User: A glutamate on one of my target's helices is ringed by hydrogen bonds in a model with a nanobody. The target is a helix-turn-helix protein from Actinomycetota.

Target: MLTPERWSEFADLLDQTRKTRHLSIRATARLAGVPATTVQGWLDGTHNPSPTSRPQFLRLVSELGLDQKLPPGC

Starting nanobody: EVQLVESGGGLVQPGRSLTLSCAASGSKFSGHLMGWYRQAPGKQRELVAAIWDGVTIYADSVKGRFTISRDNAKNSIYLQMNSLRPEDTALYYCARSNSRRKGYYYWGQGTQVTVSS

Co-folded model of the target and the binder:
């Protein structure tokens, strides 16, 4: 689990990574299988993903090649 | 109060290498997302490379040729640019994230890189 500051920084990394792949917010949401508002909530970086959406969040992280950067059990 | 100073730009021939440096004052780089961005005339500023907590990401156009690194003791980041091409010509900026004001990065003044035969 990341502190609020570390979540904010990881969210910035995620946002920059999706941009290097030329993914809009909507395209990112389609990739993750969640509504666009859920992706925006993740990118805002103010809190951890909800338990319900955590599997989709982890799938997105893996699709973007960032899964090795999460602590185990996130 | 946070100041970022880029250096290392210059005129080089295609195929050569160049190392950019960015030093911070007024605050630590540690724990923050740091990045190199570039802007060529008539184009939008684009991410070149970023680093956070040992994680690096690169724009596709520079992957395999450029390497970002960080030295926390010197409060600095670097961009090693190998196999330079004319299309790498741009003003290169160092940037640091701002966790207190999401989306409001600190920016340096930039250092010019010109790749020309």
């Amino acid at each position: 689990m990341l502190t609020p500051e570390r979540w904010s920084e990881f969210a910035d990394l995620l946002d920059q990574t999706r941009k290097t792949r030329h993914l809009s917010i909507r395209a990112t949401a389609r990739l993750a299988g969640v509504p666009a508002t859920t992706v925006q909530g993740w990118l805002d970086g103010t809190h951890n993903p909800s338990p319900t959406s955590r599997p989709q969040f982890l799938r997105l992280v893996s699709e973007l090649g960032l899964d090795q950067k999460l602590p185990p059990g996130c | 109060e946070v100041q970022l100073v880029e250096s290392g730009g210059g005129l080089v021939q295609p195929g050569r290498s160049l190392t950019l440096s960015c030093a911070a004052s007024g605050s630590k780089f540690s724990g923050h997302l740091m990045g190199w961005y570039r802007q060529a005339p008539g184009k939008q500023r684009e991410l070149v490379a970023a680093i956070w907590d040992g994680v690096t990401i690169y724009a596709d156009s520079v992957k395999g040729r450029f390497t970002i690194s960080r030295d926390n003791a010197k409060n600095s980041i670097y961009l090693q640019m190998n196999s330079l091409r004319p299309e790498d010509t741009a003003l290169y900026y160092c940037a640091r994230s701002n966790s207190r004001r999401k989306g409001y990065y600190y920016w340096g003044q930039g250092t010019q890189v010109t790749v020309s035969s």

How do they meet?

Advisor: Numbering each chain sequentially, that is target Glu9, held by binder His32, Ser97 and the Leu33 backbone. Binder Asp53 pairs with target Arg6, and binder Lys102 with target Asp12. All structures and outcomes here are computed, not measured.

User: Is predicted binding up, down or flat after the binder replacement Trp52Val?

Advisor: Far down. In CDR2, tryptophan lies against target Arg6, Glu9 and Phe10. Valine is probably too small to span them, and the variant cannot be placed reliably. The start remains the reference, our best design so far.

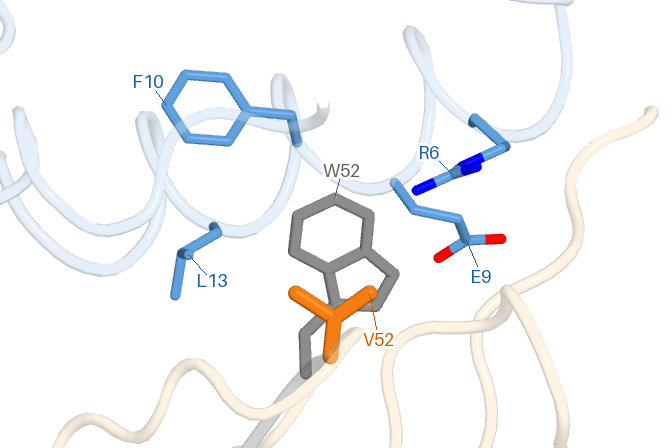
Trp52Val beside target Arg6, Glu9 and Phe10, with the old side chain gray, the new orange and target residues blue. Dashes in these pictures mark polar contacts in a single prediction; the discussion ignores those that don't recur across predictions.

User: Would Lys102Arg be preferred over the reference?

Advisor: Yes, it is predicted to bind better and becomes the reference. This CDR3 position keeps its salt bridge to target Asp12 and hydrogen bond to the Leu43 backbone, but stops resting against Asp44. Binder Tyr105 gains a hydrogen bond to target Asp12, which may contribute.

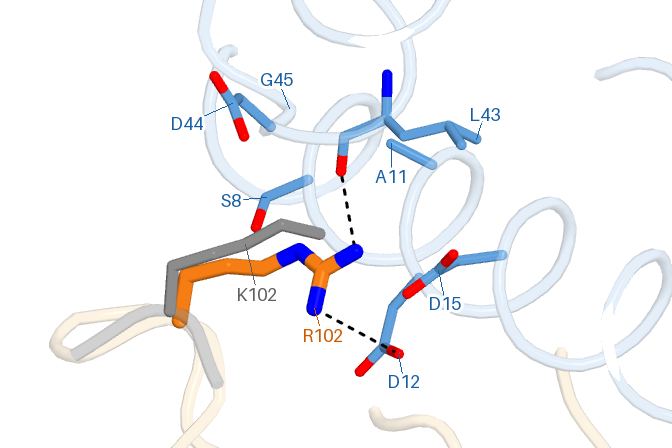
Lys102Arg near target Asp12, Leu43 and Asp44.

User: Does Asn98Ser disrupt association?

Advisor: Yes, predicted association weakens. Neither CDR3 residue touches the target consistently. Binder Tyr105 loses packing against target Asp12 while binder Arg102 gains it against target Leu43, so the effect may be indirect.

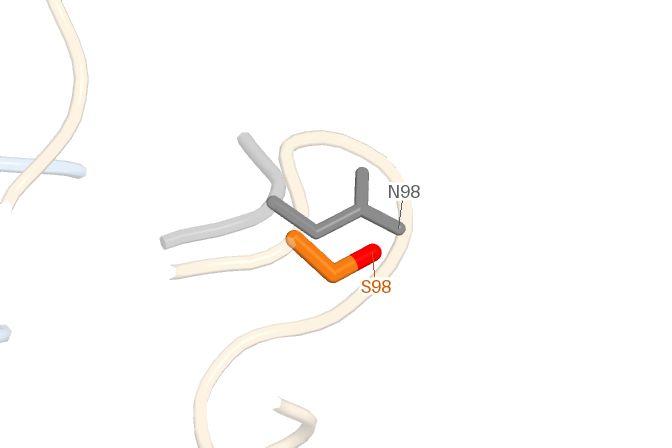
Asn98Ser, with no target residue close enough to draw.

User: Would Leu33Thr, Arg102Thr and Tyr105Asn together make a stronger or weaker binder?

Advisor: Much weaker, by prediction. All three original residues contact target Asp12, and the variant has no dependable placement. Stripping charge and packing from around that aspartate is a plausible cause, though no single replacement can be blamed.

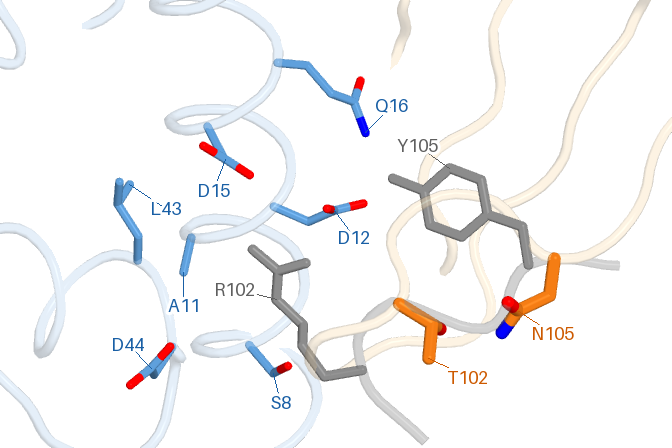
Arg102Thr and Tyr105Asn near target Asp12, Gln16 and Leu43.

User: Would you expect Ser99Thr to destabilise the complex?

Advisor: No, predicted stability stays about the same. The CDR3 serine grazes target Glu5, Ser8 and Glu9. Threonine settles against that last glutamate without evident benefit, so serine stays.

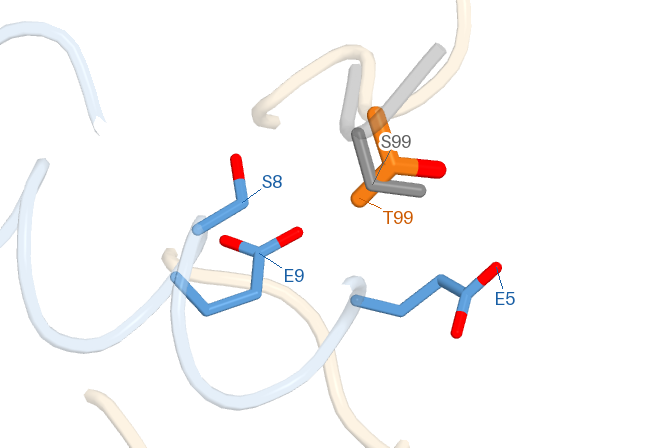
Ser99Thr beside target Glu5, Ser8 and Glu9.

User: Up, down or flat after Gly31Arg?

Advisor: Predicted binding goes down. The CDR1 glycine skims target Glu9, and arginine only brushes Glu9 and Arg6, forming no salt bridge. The loop may need glycine's flexibility, but the contacts leave the cause open.

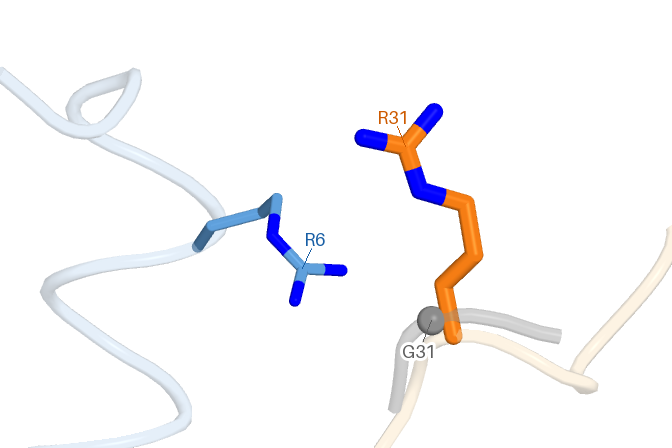
Gly31Arg beside target Arg6.

User: Would Tyr105Arg be preferred for engaging the target?

Advisor: Yes, modelled binding improves, and this step becomes the reference. The CDR3 tyrosine hydrogen-bonds to target Asp12 and Gln16. Arginine forms a salt bridge with the former and leans on the latter, so complementary charge probably helps. Binder Ser99 also gains a backbone hydrogen bond to target Ser8.

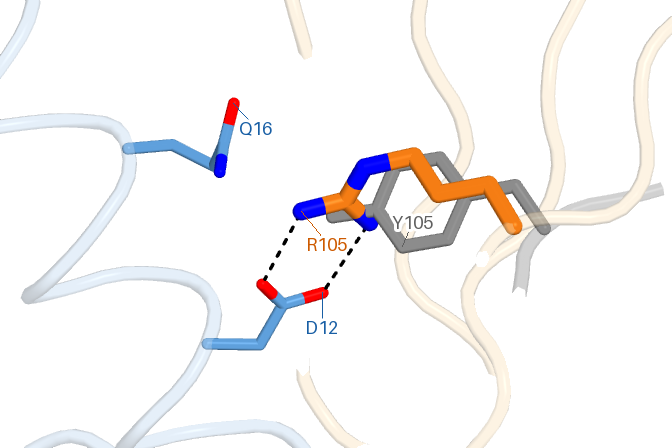
Tyr105Arg with target Asp12 and Gln16.

User: Do Leu33Asn, Asp53Phe and Ser99Ala disrupt association?

Advisor: Yes, severely in the prediction, which finds no trustworthy arrangement. This step removes the leucine covering target Asp12 and Leu13 and the charge pairing with target Arg6. Either could matter, as could altering the serine whose backbone bonds to target Ser8.

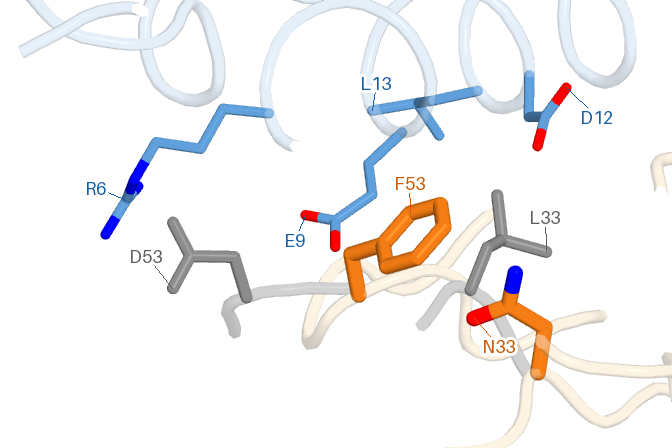
Leu33Asn and Asp53Phe near target Arg6, Asp12 and Leu13.

User: Stronger or weaker with Phe29Ser, Val55Ile and Arg102His?

Advisor: Stronger, as computed, and all three enter the reference. Histidine gives up salt bridges to target Asp12 and Asp15, but fits against Ser8, Ala11, Asp12 and Asp44, hydrogen-bonding to Ser8 and still to the Leu43 backbone. Isoleucine, like valine, touches target Leu13 and Lys69, while binder position 29 makes no lasting contact either way.

Elsewhere, binder Thr56 gains a backbone hydrogen bond to target Lys69, binder Ser99 loses its own, and binder Lys63 nears the like-charged target Arg21. The credit cannot be divided.

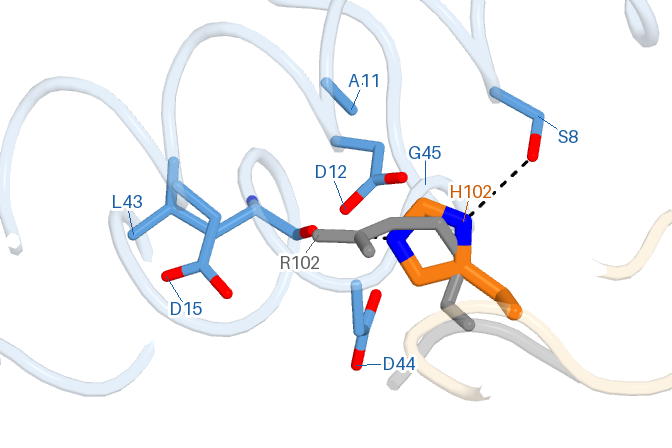
Arg102His among target Ser8, Ala11, Asp12, Leu43 and Asp44.

User: Would Trp52Phe destabilise the complex?

Advisor: Yes, that is expected. Phenylalanine still meets target Glu9 and Phe10 but misses Arg6 and Pro71, and binder Thr56 loses its backbone bond. Together with the valine result, this suggests that tryptophan's breadth matters.

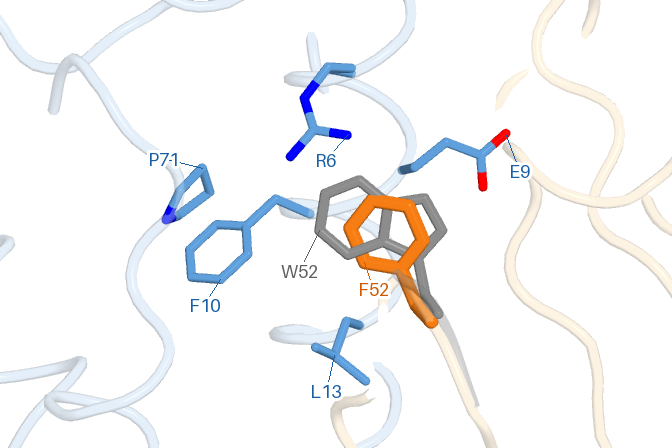
Trp52Phe with target Arg6, Glu9, Phe10 and Pro71.

User: Up, down or flat after Gly31Tyr, Ile55Tyr and His102Arg?

Advisor: Down, in the prediction. Binder Tyr31 hardly reaches target Glu9, while binder Tyr55 adds hydrogen bonds to the target backbone at Leu66, Lys69 and Leu70. Arginine lacks histidine's packing against target Ser8, Ala11 and Asp12. Added hydrogen bonds need not mean a better overall fit.

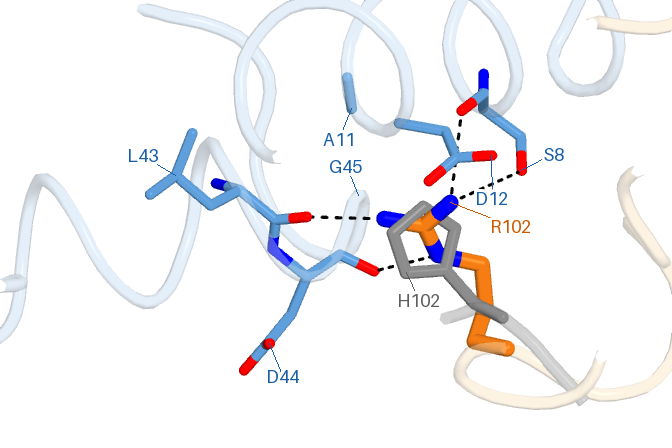
His102Arg near target Ser8, Ala11, Asp12 and Asp44.

User: Would Arg105Thr be preferred over the reference?

Advisor: No, the reference is predicted to bind far better. The salt bridge to target Asp12 disappears, and short, neutral threonine finds no steady partner. Reaching that aspartate, as tyrosine and arginine both do, seems important.

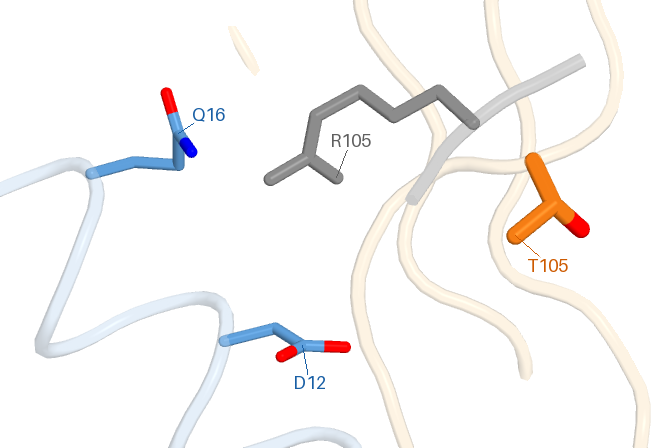
Arg105Thr with target Asp12 and Gln16.

User: Does His32Ala disrupt association?

Advisor: Yes, modelled association suffers. Alanine cannot make this CDR1 histidine's hydrogen bond to target Glu9, and binder Leu33 loses its backbone bond there too. New bonds from binder Gly31 to target Arg6 and binder Trp52 to target Glu9 apparently do not compensate.

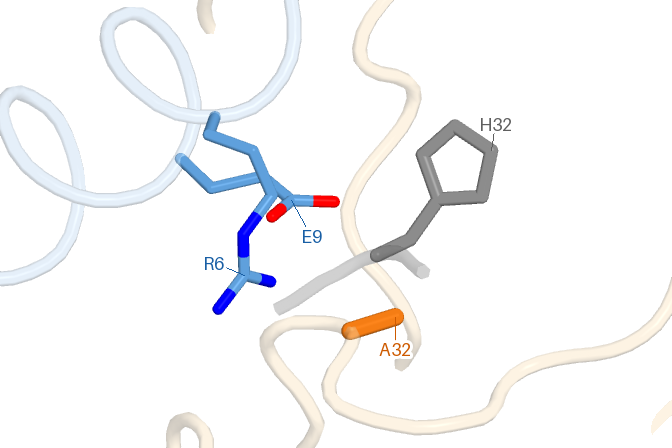
His32Ala beside target Arg6 and Glu9.

User: Stronger or weaker with Leu33Phe, Asp53Arg and Tyr58Phe?

Advisor: Predicted to be much weaker. Binder Arg53 puts positive charge beside target Arg6 in place of a salt bridge. Binder Phe33 packs toward target Gln16 instead of Asp12, while binder position 58 still only grazes target Thr20. Repulsion is a likely contributor, though this step does not isolate it.

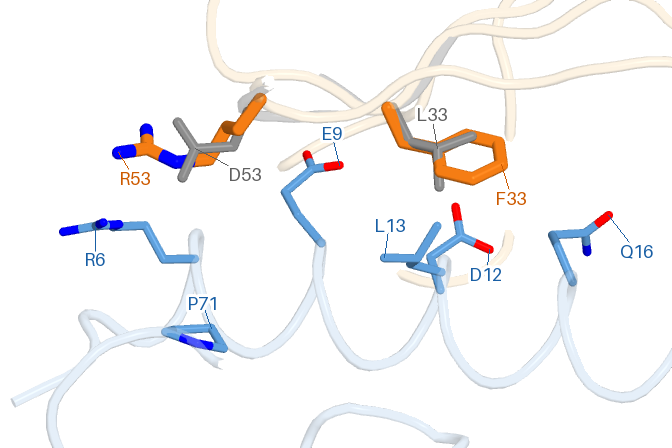
Leu33Phe and Asp53Arg near target Arg6, Asp12, Leu13 and Gln16.

User: Would you expect Ser97Tyr, His102Lys and Tyr104Lys to destabilise the complex?

Advisor: Yes, it is likely destabilised. Binder position 97 trades its hydrogen bond to target Glu9 for one to Ser8 and added packing. Binder Lys102 leaves histidine's niche for target Gly45, and binder position 104 remains without steady contact. Binder Leu33 also loses its bond to target Glu9, so a disturbed network there may contribute.

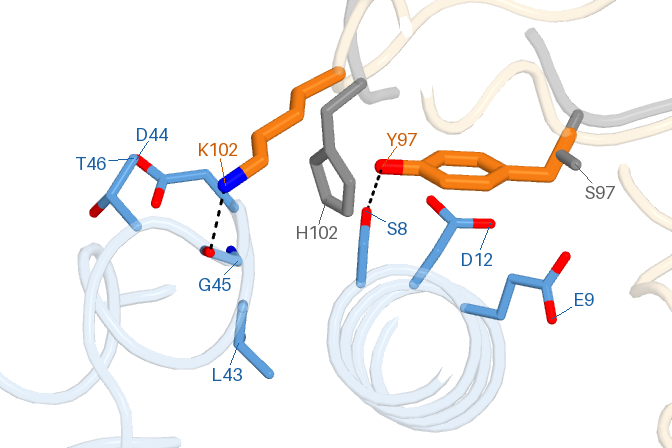
His102Lys and Ser97Tyr near target Ser8, Glu9 and Gly45.

User: Up, down or flat after Leu33Tyr, Asp53Met and Ile55Trp?

Advisor: Predicted binding falls sharply, with no reliable placement. Both residues that lie against target Leu13 in this set become bulkier, and the charge partner of target Arg6 is gone. Crowding and lost attraction are both plausible.

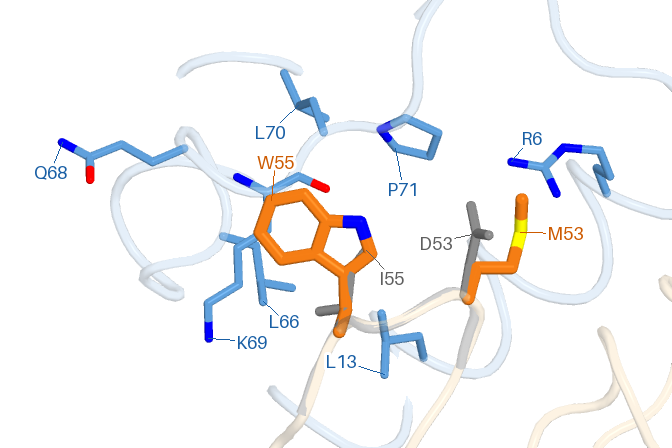
Ile55Trp and Asp53Met, laid onto the earlier design's pose, near target Arg6, Leu13 and Lys69.

User: Would His102Pro be preferred?

Advisor: No, the reference is expected to bind better. Proline keeps the packing against target Ser8, Ala11, Asp12 and Asp44, but loses the hydrogen bonds to Ser8 and the Leu43 backbone. Binder Leu47 and Thr56 lose contacts too. Packing alone seems insufficient, although proline may also constrain the loop.

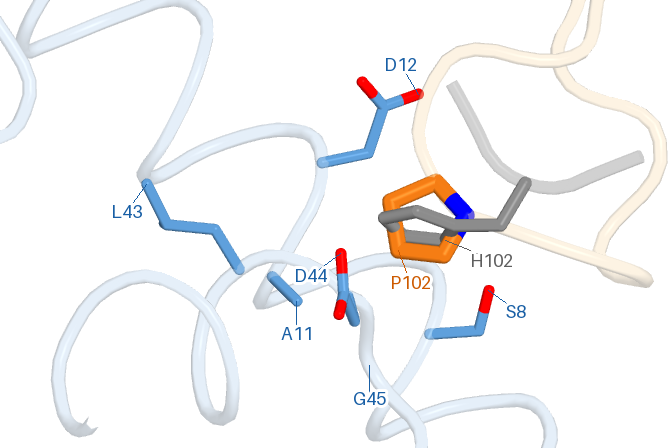
His102Pro among target Ser8, Ala11, Asp12, Leu43 and Asp44.

User: Which design comes out best?

Advisor: The one carrying Phe29Ser, Val55Ile, Lys102His and Tyr105Arg, predicted to bind far better than the start.

Its sequence: EVQLVESGGGLVQPGRSLTLSCAASGSKSSGHLMGWYRQAPGKQRELVAAIWDGITIYADSVKGRFTISRDNAKNSIYLQMNSLRPEDTALYYCARSNSRRHGYRYWGQGTQVTVSS

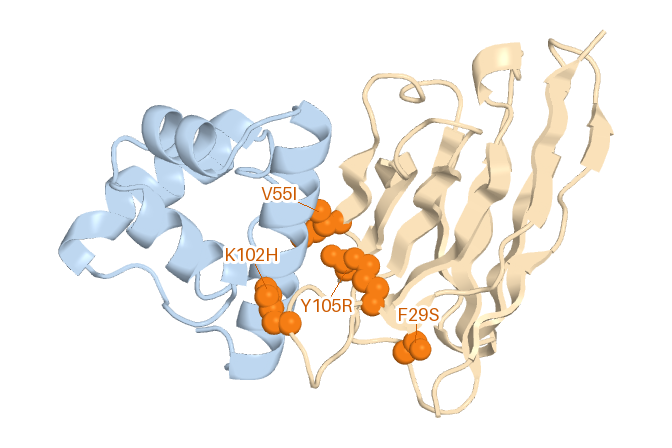
The whole final complex, target pale blue and binder pale orange, with side chains that differ from the start as orange spheres.

User: What does this target want from a binder?

Advisor: The predictions favor a broad tryptophan at binder position 52 and complementary charges: binder Arg105 for target Asp12 and probably binder Asp53 for target Arg6. They favor keeping target Glu9 hydrogen-bonded by binder His32, Ser97 and the Leu33 backbone, and a residue at binder position 102 that both packs and hydrogen-bonds, as histidine does. Aliphatic binder Leu33, Ile55 and Ile57 cover target Leu13, though no step isolates their value.

They disfavor shrinking binder positions 32, 52 or 105, and placing arginine at 31, serine at 98 or proline at 102. Positive charge at binder position 53 and bulky aromatics at 33 or 55 also look best avoided, on the evidence of combined replacements only.